Substitutions in a minibinder against a Permianibacter HflD homolog

The target was the high frequency lysogenization protein HflD homolog from Permianibacter.

Target sequence: MLFLSQEKADKLVIPLAGICQAARTVHEIAHTGKFDWQQVEPLVESVLKIDAPTVDAIYGGVDKLKIGLLTVCDQLSMQTAKRDLQIGRYVASLVQLEHQLQRNQAMSDTLGARLQQTQRLRSHQPDDIDALIASLAGIYSDTLSTLPLRIQVSGEARHLQAKENQNRIRAMLLCGIRSAVLWRQLGGRRRHFLLARKALFQAARMRLQKLD

Starting binder sequence: MSEKEKDMVYLAILYKLVANDDDDDASDEEAYYLRKFSANISEDYFKAYEEWEEEEAKKNGNYIIEFK

The predicted pose of the binder on its target:
């Protein structure tokens, strides 16, 4: 039974990869302390870029989402060994937070204004990644943290108790919600995770094959 | 748990988020399959997932933090 055309799945898989790359990065910070800027930078671009001609240009190209696409394949695979329950829960929670945000126009307006301020900060201090991440984390704390859904992150205490890593996680949650906005704008819905798994899995695989 | 049971637990978590959604743009056919899926899920799957996650945290020394 096909509830999502392959053509629509091919478009939807780009923001889904954005959500998954953010969720994967949260998981990596929590368990290993790894914060790979090459993996993170396209997600930060997606929240700070004012306009782009295409959805993949928001991220700077589909090749920047390779880790996200791999994560889509793993999470939607029929092989349960490839799935990570924590990553799956983060993805679902990010989509739910976006749904709650959609109902709050005042918060959406505040986010937009704050993100413009962060873009000005980046343009003045392009090499200060920590300041950029802290600014994004502050936006999350001042706005999105008041939504009803609370995200629980599991991992190593030494990584999760570090303030720097808490900022990194909050920034990734913000980026994941931005990708969830794009997902919904393109017609993505939470029910597609159950009803359209095969189409989304195939779309991710096809895009990965094109990157080889 | 068997691989089929793990698959059902994973999908149940994702479906729980969908089932709590006010999103009303689902077609009648989509709504039918969501209800059919829901009929095959019990609260026992959610309880088993919570117990499994707690046991993994104890074994691995995992810390849990809530992000507001």
């Amino acid at each position: 039974m096909l509830f999502l055309s392959q053509e629509k799945a091919d478009k939807l898989v780009i923001p889904l990869a954005g959500i998954c790359q953010a969720a994967r990065t949260v998981h990596e910070i929590a368990h290993t302390g790894k914060f790979d800027w090459q993996q993170v930078e396209p997600l930060v671009e997606s929240v700070l870029k004012i306009d782009a001609p295409t959805v993949d240009a928001i991220y700077g190209g589909v090749d920047k989402l390779k880790i996200g696409l791999l994560t889509v394949c793993d999470q939607l695979s029929m092989q349960t060994a490839k799935r990570d329950l924590q990553i799956g829960r983060y993805v679902a929670s990010l989509v739910q937070l976006e749904h709650q945000l959609q109902r709050n126009q005042a918060m959406s307006d505040t986010l937009g204004a704050r993100l413009q301020q962060t873009q000005r900060l980046r343009s003045h201090q392009p090499d200060d990644i920590d300041a950029l991440i802290a600014s994004l984390a502050g936006i999350y704390s001042d706005t999105l943290s008041t939504l009803p859904l609370r995200i629980q992150v599991s991992g190593e205490a030494r990584h999760l108790q570090a303030k720097e890593n808490q900022n990194r996680i909050r920034a990734m949650l913000l980026c994941g919600i931005r990708s969830a906005v794009l997902w919904r704008q393109l017609g993505g819905r939470r029910r597609h995770f159950l009803l359209a798994r095969k189409a989304l899995f195939q779309a991710a695989r096809m895009r990965l094959q094109k990157l080889d | 748990m068997s691989e089929k049971e793990k698959d059902m637990v994973y999908l149940a978590i994702l479906y729980k988020l969908v089932a709590n959604d006010d999103d009303d743009d689902a077609s009648d056919e989509e709504a039918y399959y969501l209800r059919k899926f829901s009929a095959n899920i019990s609260e026992d799957y959610f309880k088993a997932y919570e117990e499994w996650e707690e046991e993994e945290a104890k074994k691995n020394g995992n810390y849990i933090i809530e992000f507001k």

All structures and binding effects reported here were computed, and none is an experimental finding.

The first design carried Tyr63Glu/Ile64Lys in the binder's strand. Tyr63 had lain against target Ala157, Leu160 and Gln161, and Ile64 against target Gln152 and Ser154. For this binder, the pair was predicted to help binding greatly. Glu63 kept the backbone hydrogen bond to target Gly155 and added a hydrogen bond to Gln161, while Lys64 bonded to Gln152. Polar side chains may have suited these glutamines. This design became the parent, the best so far and the basis for further substitutions.

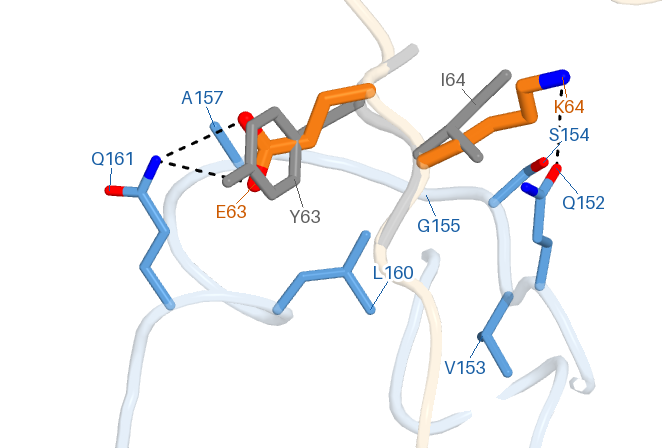
Tyr63Glu/Ile64Lys beside target Gln152, Ser154, Gly155 and Gln161, with old side chains gray, new ones orange and target residues blue. Only one of the repeated predictions is pictured each time, with dashes for its possible hydrogen bonds; the discussion ignores those that don't recur across predictions.

Glu63Leu/Lys68Glu replaced the binder's partner for target Gln161 and its terminal lysine, which sat near the like charge of target Arg150. Compared with the parent, it produced looser predicted binding and was dropped. Glu68 formed a salt bridge with Arg150, but binder Glu66 lost its own, and Leu63 could not hydrogen-bond to Gln161. These losses may have outweighed the gain.

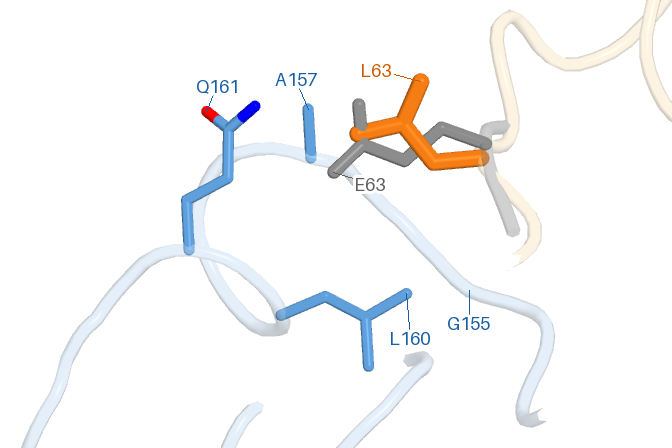
Glu63Leu with target Gly155, Ala157, Leu160 and Gln161.

Asp22Trp/Leu34His altered a loop aspartate paired with target Arg184 and a second-helix leucine resting on target Arg191 and Leu195. Predicted binding under these substitutions was severely impaired. Trp22 only grazed target Arg190, and His34 target Leu194. Losing both a charge pair and a nonpolar contact was the likely cause.

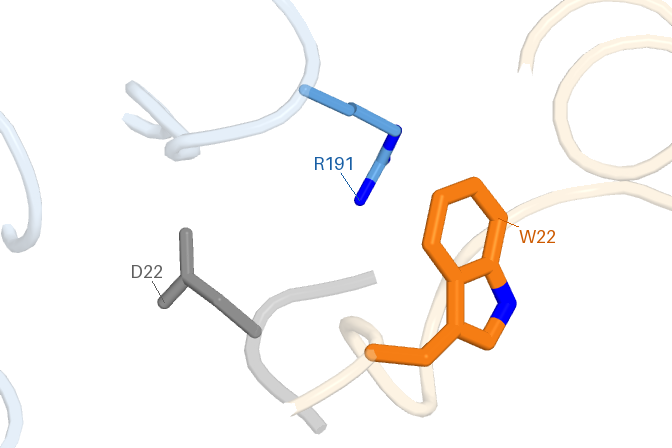
Asp22Trp near target Arg191, with the old binder laid onto the new pose.

In Tyr10Met/Asp23Tyr, the first-helix tyrosine had hydrogen-bonded to target Gln75 and touched Arg83 and Leu85, while the loop aspartate had paired with target Arg190. The combination was predicted to hinder binding greatly. Met10 lay against target Leu85 and Gly88, and Tyr23 found no lasting partner. Both positions had given up polar interactions, which probably contributed.

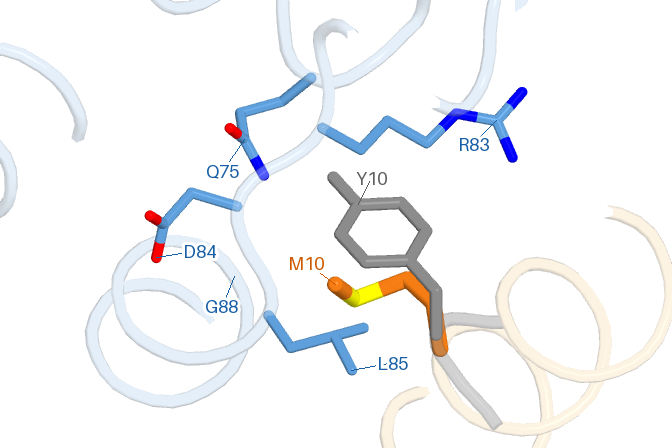
Tyr10Met with target Gln75, Arg83, Leu85 and Gly88.

Ile13Arg/Tyr49Lys changed first- and third-helix residues that both touched target Arg89, with Tyr49 also reaching Leu85. It gave much looser modelled binding than the parent. Arg13 contacted Leu85, whereas Lys49 held no stable contact. Added positive charge was probably unwelcome beside Arg89.

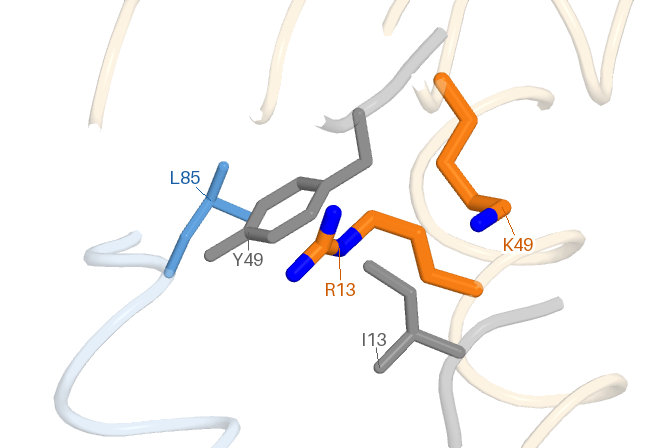
Ile13Arg/Tyr49Lys near target Leu85, with the old binder laid onto the new pose.

Asp21Gln/Asp25Trp neutralized two loop residues. Asp21 had engaged target His99 and Arg103, and Asp25 target Arg189 and Arg191. Binding was predicted to be strongly impaired. Gln21 rested on target Arg190, and Trp25 made only a backbone hydrogen bond to Arg191. Neutral side chains apparently could not replace the salt bridges to this basic surface.

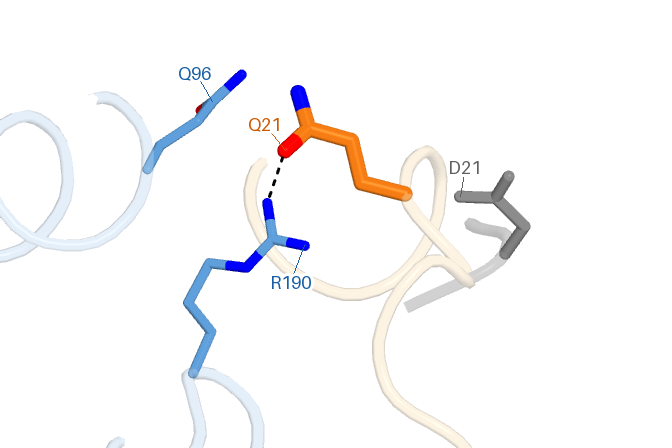
Asp21Gln with target Gln96 and Arg190, the old binder laid onto the new pose.

Ala19Ile/Asn20Tyr lay where the binder's first helix entered the loop. Ala19 had contacted target Gln96 and His99, and Asn20 had hydrogen-bonded to target Arg190. In the model, the pair hindered binding considerably. Ile19 had no consistent contact, and Tyr20 bonded to Arg190 through its backbone. The larger side chains may have fitted this junction poorly.

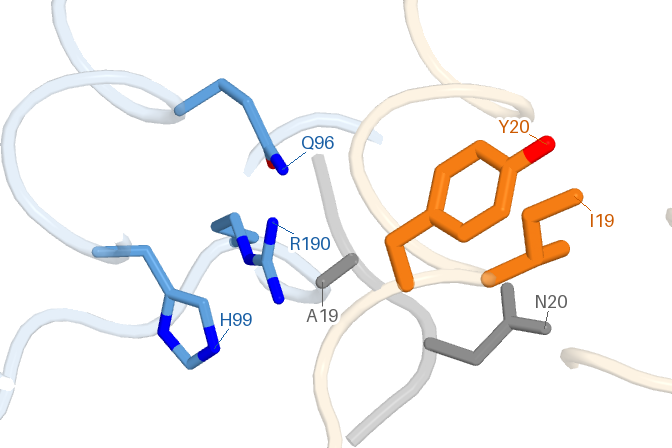
Ala19Ile/Asn20Tyr with target Gln96, His99 and Arg190.

Leu14Val/Glu30Phe/Tyr49Ile involved all three binder helices. Leu14 had touched target Gly88 and Phe193, and Tyr49 target Leu85 and Arg89. Glu30 had paired with target Arg191 while lying against Phe3 and Leu195. Relative to the parent, the substitutions produced far looser predicted binding. The binder could not be placed reliably on the target, so the new contacts were unknown and the loss could not be traced to one position.

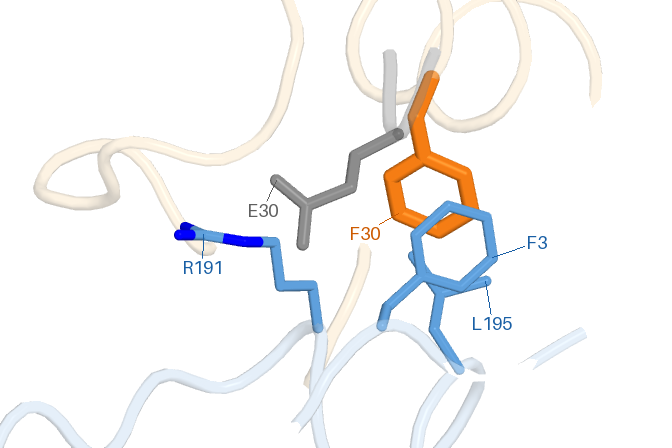
Glu30Phe with target Phe3, Arg191 and Leu195, the variant laid onto the earlier design's pose.

Glu29Phe/Glu50Asn replaced a second-helix glutamate lying on target Phe3 and a third-helix glutamate at the fringe of target Arg89. Computed binding was greatly impaired. Phe29 still touched Phe3, and Asn50 made no persistent contact. These small local changes did not explain the result, although the binder had lost two negative charges opposite an arginine-rich face.

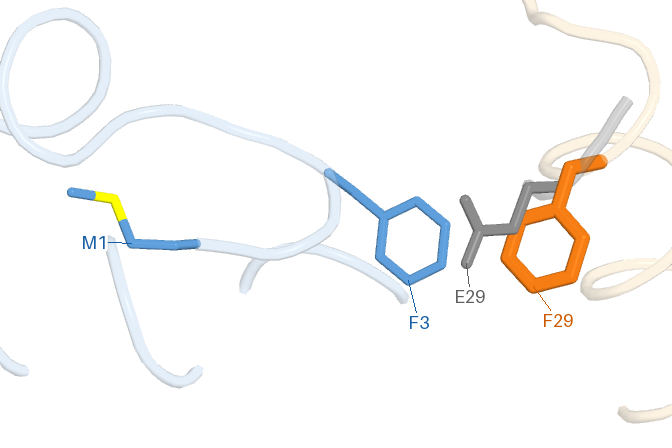
Glu29Phe with target Met1 and Phe3.

In Asp22Gln/Glu53Leu, the loop aspartate had paired with target Arg184, and the third-helix glutamate had hydrogen-bonded to target Gln86 and Ser154. This pair was expected to hinder binding greatly. Gln22 merely brushed target His99 and Arg190, and Leu53 target Gln86 and Arg89. Together with the tryptophan design, this suggested that position 22 needed its charge, though neither design changed it alone.

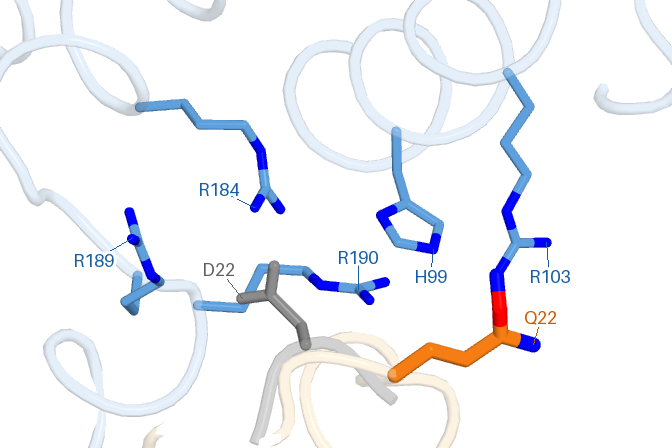
Asp22Gln with target His99, Arg103, Arg184, Arg189 and Arg190.

Asp7Glu/Tyr15Leu/Asp21Glu lengthened two acids and removed a first-helix aromatic ring. Asp7 had paired with target Arg83 and Asp21 with target Arg103, while Tyr15 had hydrogen-bonded to target Arg190 and touched Arg191 and Leu194. The design gave much looser predicted binding than the parent. Glu7 paired with target Arg83 and Arg197, Glu21 switched to Arg190, and Leu15 retained only Leu194. Since charge was conserved, the lost tyrosine contacts or the longer reach at position 21 were plausible causes.

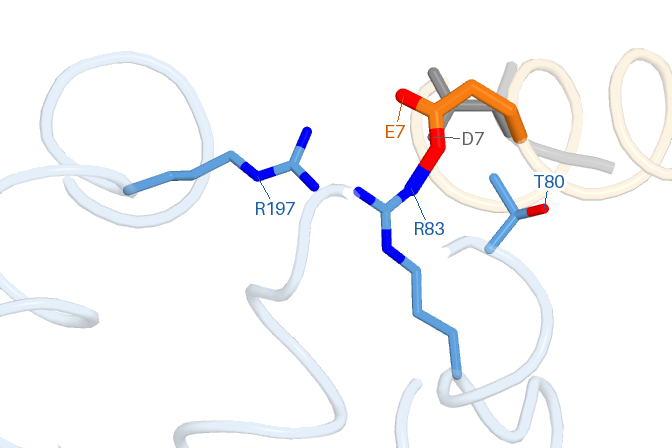
Asp7Glu with target Thr80, Arg83 and Arg197.

Tyr10Asp/Lys64Ile replaced the binder tyrosine that contacted target Gln75, Arg83 and Leu85, and reverted the strand lysine bonded to target Gln152. Predicted binding was improved, and this design became the parent. Asp10 formed a salt bridge with Arg83 and still touched Leu85, while Ile64 lay against target Gln152 and Ser154. The charge pair, unavailable to the earlier methionine, may have compensated for the lost bonds to Gln75, but the reversion could also have contributed.

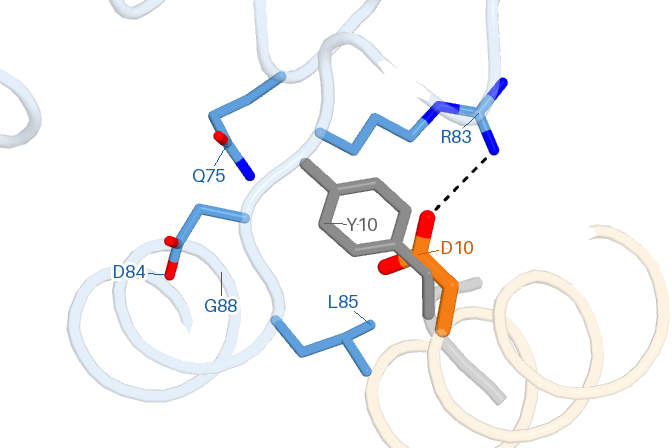
Tyr10Asp with target Gln75, Arg83, Leu85 and Gly88.

Asp21Thr/Asn62Asp changed a loop acid, now paired with target Arg190, and a strand residue hydrogen-bonded to target Ser154. For this binder, it was predicted to hinder binding and was not retained. Thr21 scarcely reached Arg190, and Asp62 had no stable partner. Moving the negative charge away from the arginines probably cost useful interactions at both sites.

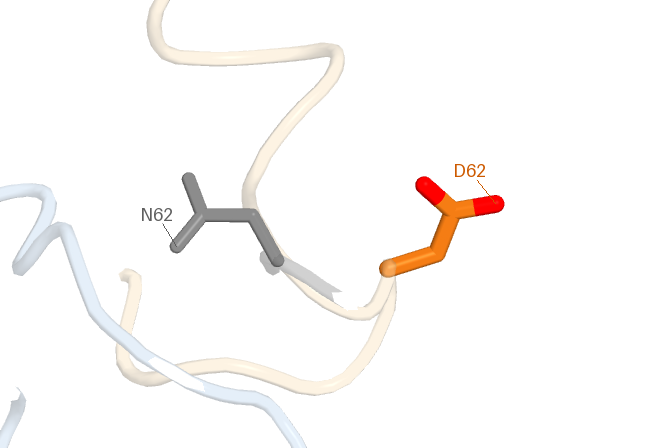
Asn62Asp, with the old binder laid onto the new pose and no target residue close enough to draw.

In Leu17Phe/Asp25Ser, the first-helix leucine had nestled among target Ala92, Val95, Gln96, Arg190 and Phe193, and the loop aspartate had bridged target Arg189 and Arg191. Against the parent, the pair produced far looser computed binding. Phe17 kept the same neighbors, but Ser25 offered only a hydrogen bond to Arg191. As with Trp25, the missing salt bridges were a likely cause, although crowding by the phenylalanine was not excluded.

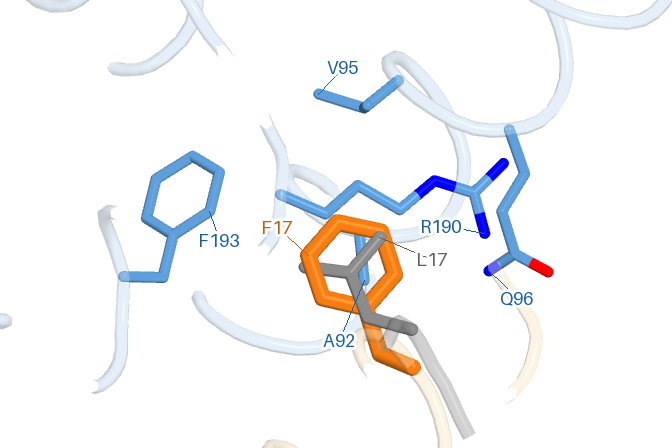
Leu17Phe with target Ala92, Val95, Gln96, Arg190 and Phe193.

Asp7Glu/Glu53Leu/Glu66Asp altered three binder acids, then paired with target Arg83, Arg89 and Arg150, respectively. Binding was predicted to be improved, and the design became the parent. Glu7 and Asp66 kept their salt bridges, Asp66 added a hydrogen bond to target Gln152, and Leu53 lay against Arg89. The shorter acid may have fitted better along the strand, but its effect was not isolated. Glu7 and Leu53 had each appeared in much poorer designs, so their value may have depended on the accompanying substitutions.

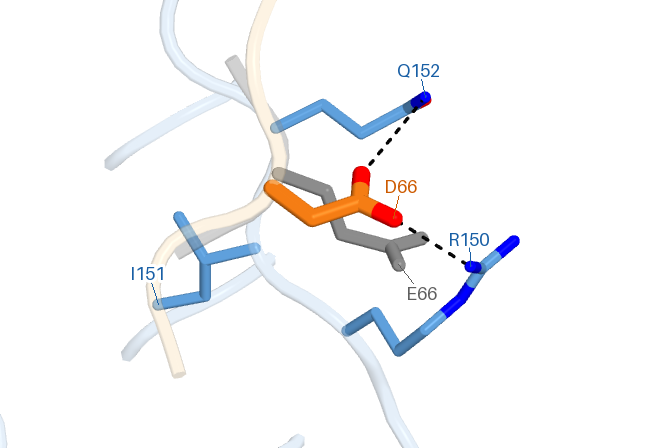
Glu66Asp with target Arg150, Ile151 and Gln152.

Trp52Phe/Lys68Glu changed a third-helix ring covering target Leu85, Gln86 and Arg89, and the terminal residue, whose backbone bonded to target Arg170. The pair was binding-neutral in the prediction, and the parent was kept. Phe52 lost the Arg89 contact, while Glu68 gained a salt bridge to target Arg150. The effects may have cancelled, or both may have been small.

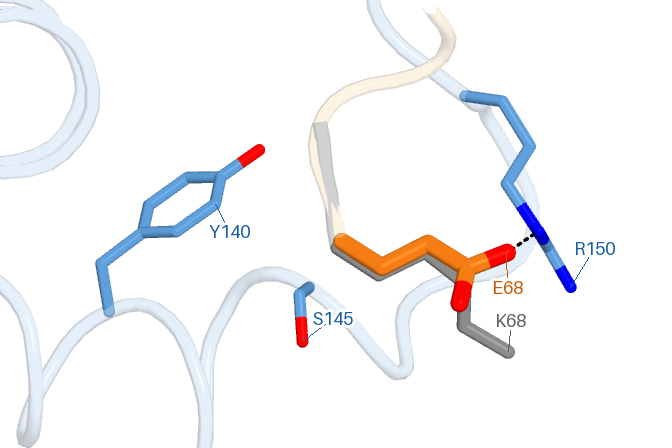
Lys68Glu with target Tyr140, Ser145 and Arg150.

The best design overall carried Asp7Glu/Tyr10Asp/Glu53Leu/Tyr63Glu/Glu66Asp. It had a confidently modelled interface and much tighter predicted binding than the starting binder.

Final binder sequence: MSEKEKEMVDLAILYKLVANDDDDDASDEEAYYLRKFSANISEDYFKAYEEWLEEEAKKNGNEIIDFK

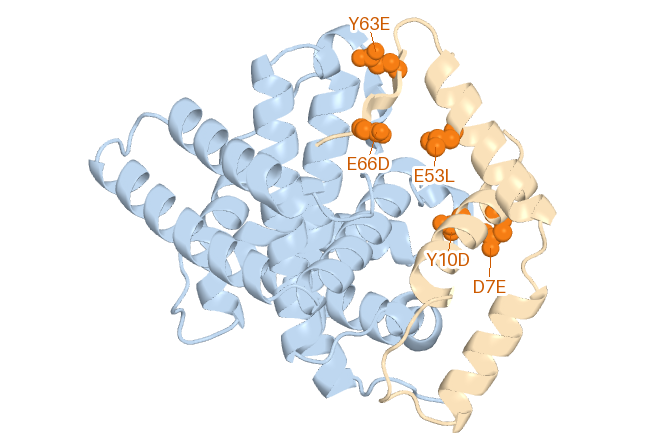
The final complex, with the target pale blue, the binder pale orange and side chains that differ from the start as orange spheres.

Overall, the predictions favored acids opposite the target's arginines, though every design combined substitutions and individual roles remained inferences. Binder aspartates 21, 22, 23 and 25 faced target Arg103, Arg184 and Arg189 to Arg191, supported by Glu30, and acids at binder positions 7 and 10 met target Arg83. The favored nonpolar contacts placed binder Ile13 and an aromatic residue at 52 on target Leu85, Leu14 and Leu17 by target Phe193, and Tyr49 on target Arg89. The binder's strand paired with the backbone of target Ile151, Val153 and Gly155. There the best design set Glu63 by target Gln161, Asp66 by target Arg150, and Phe67, never varied, among target Leu160, Ile169 and Leu173. The models disfavored designs that neutralized the acidic loop, added bulk at positions 19 and 20, or placed positive charge beside target Arg89.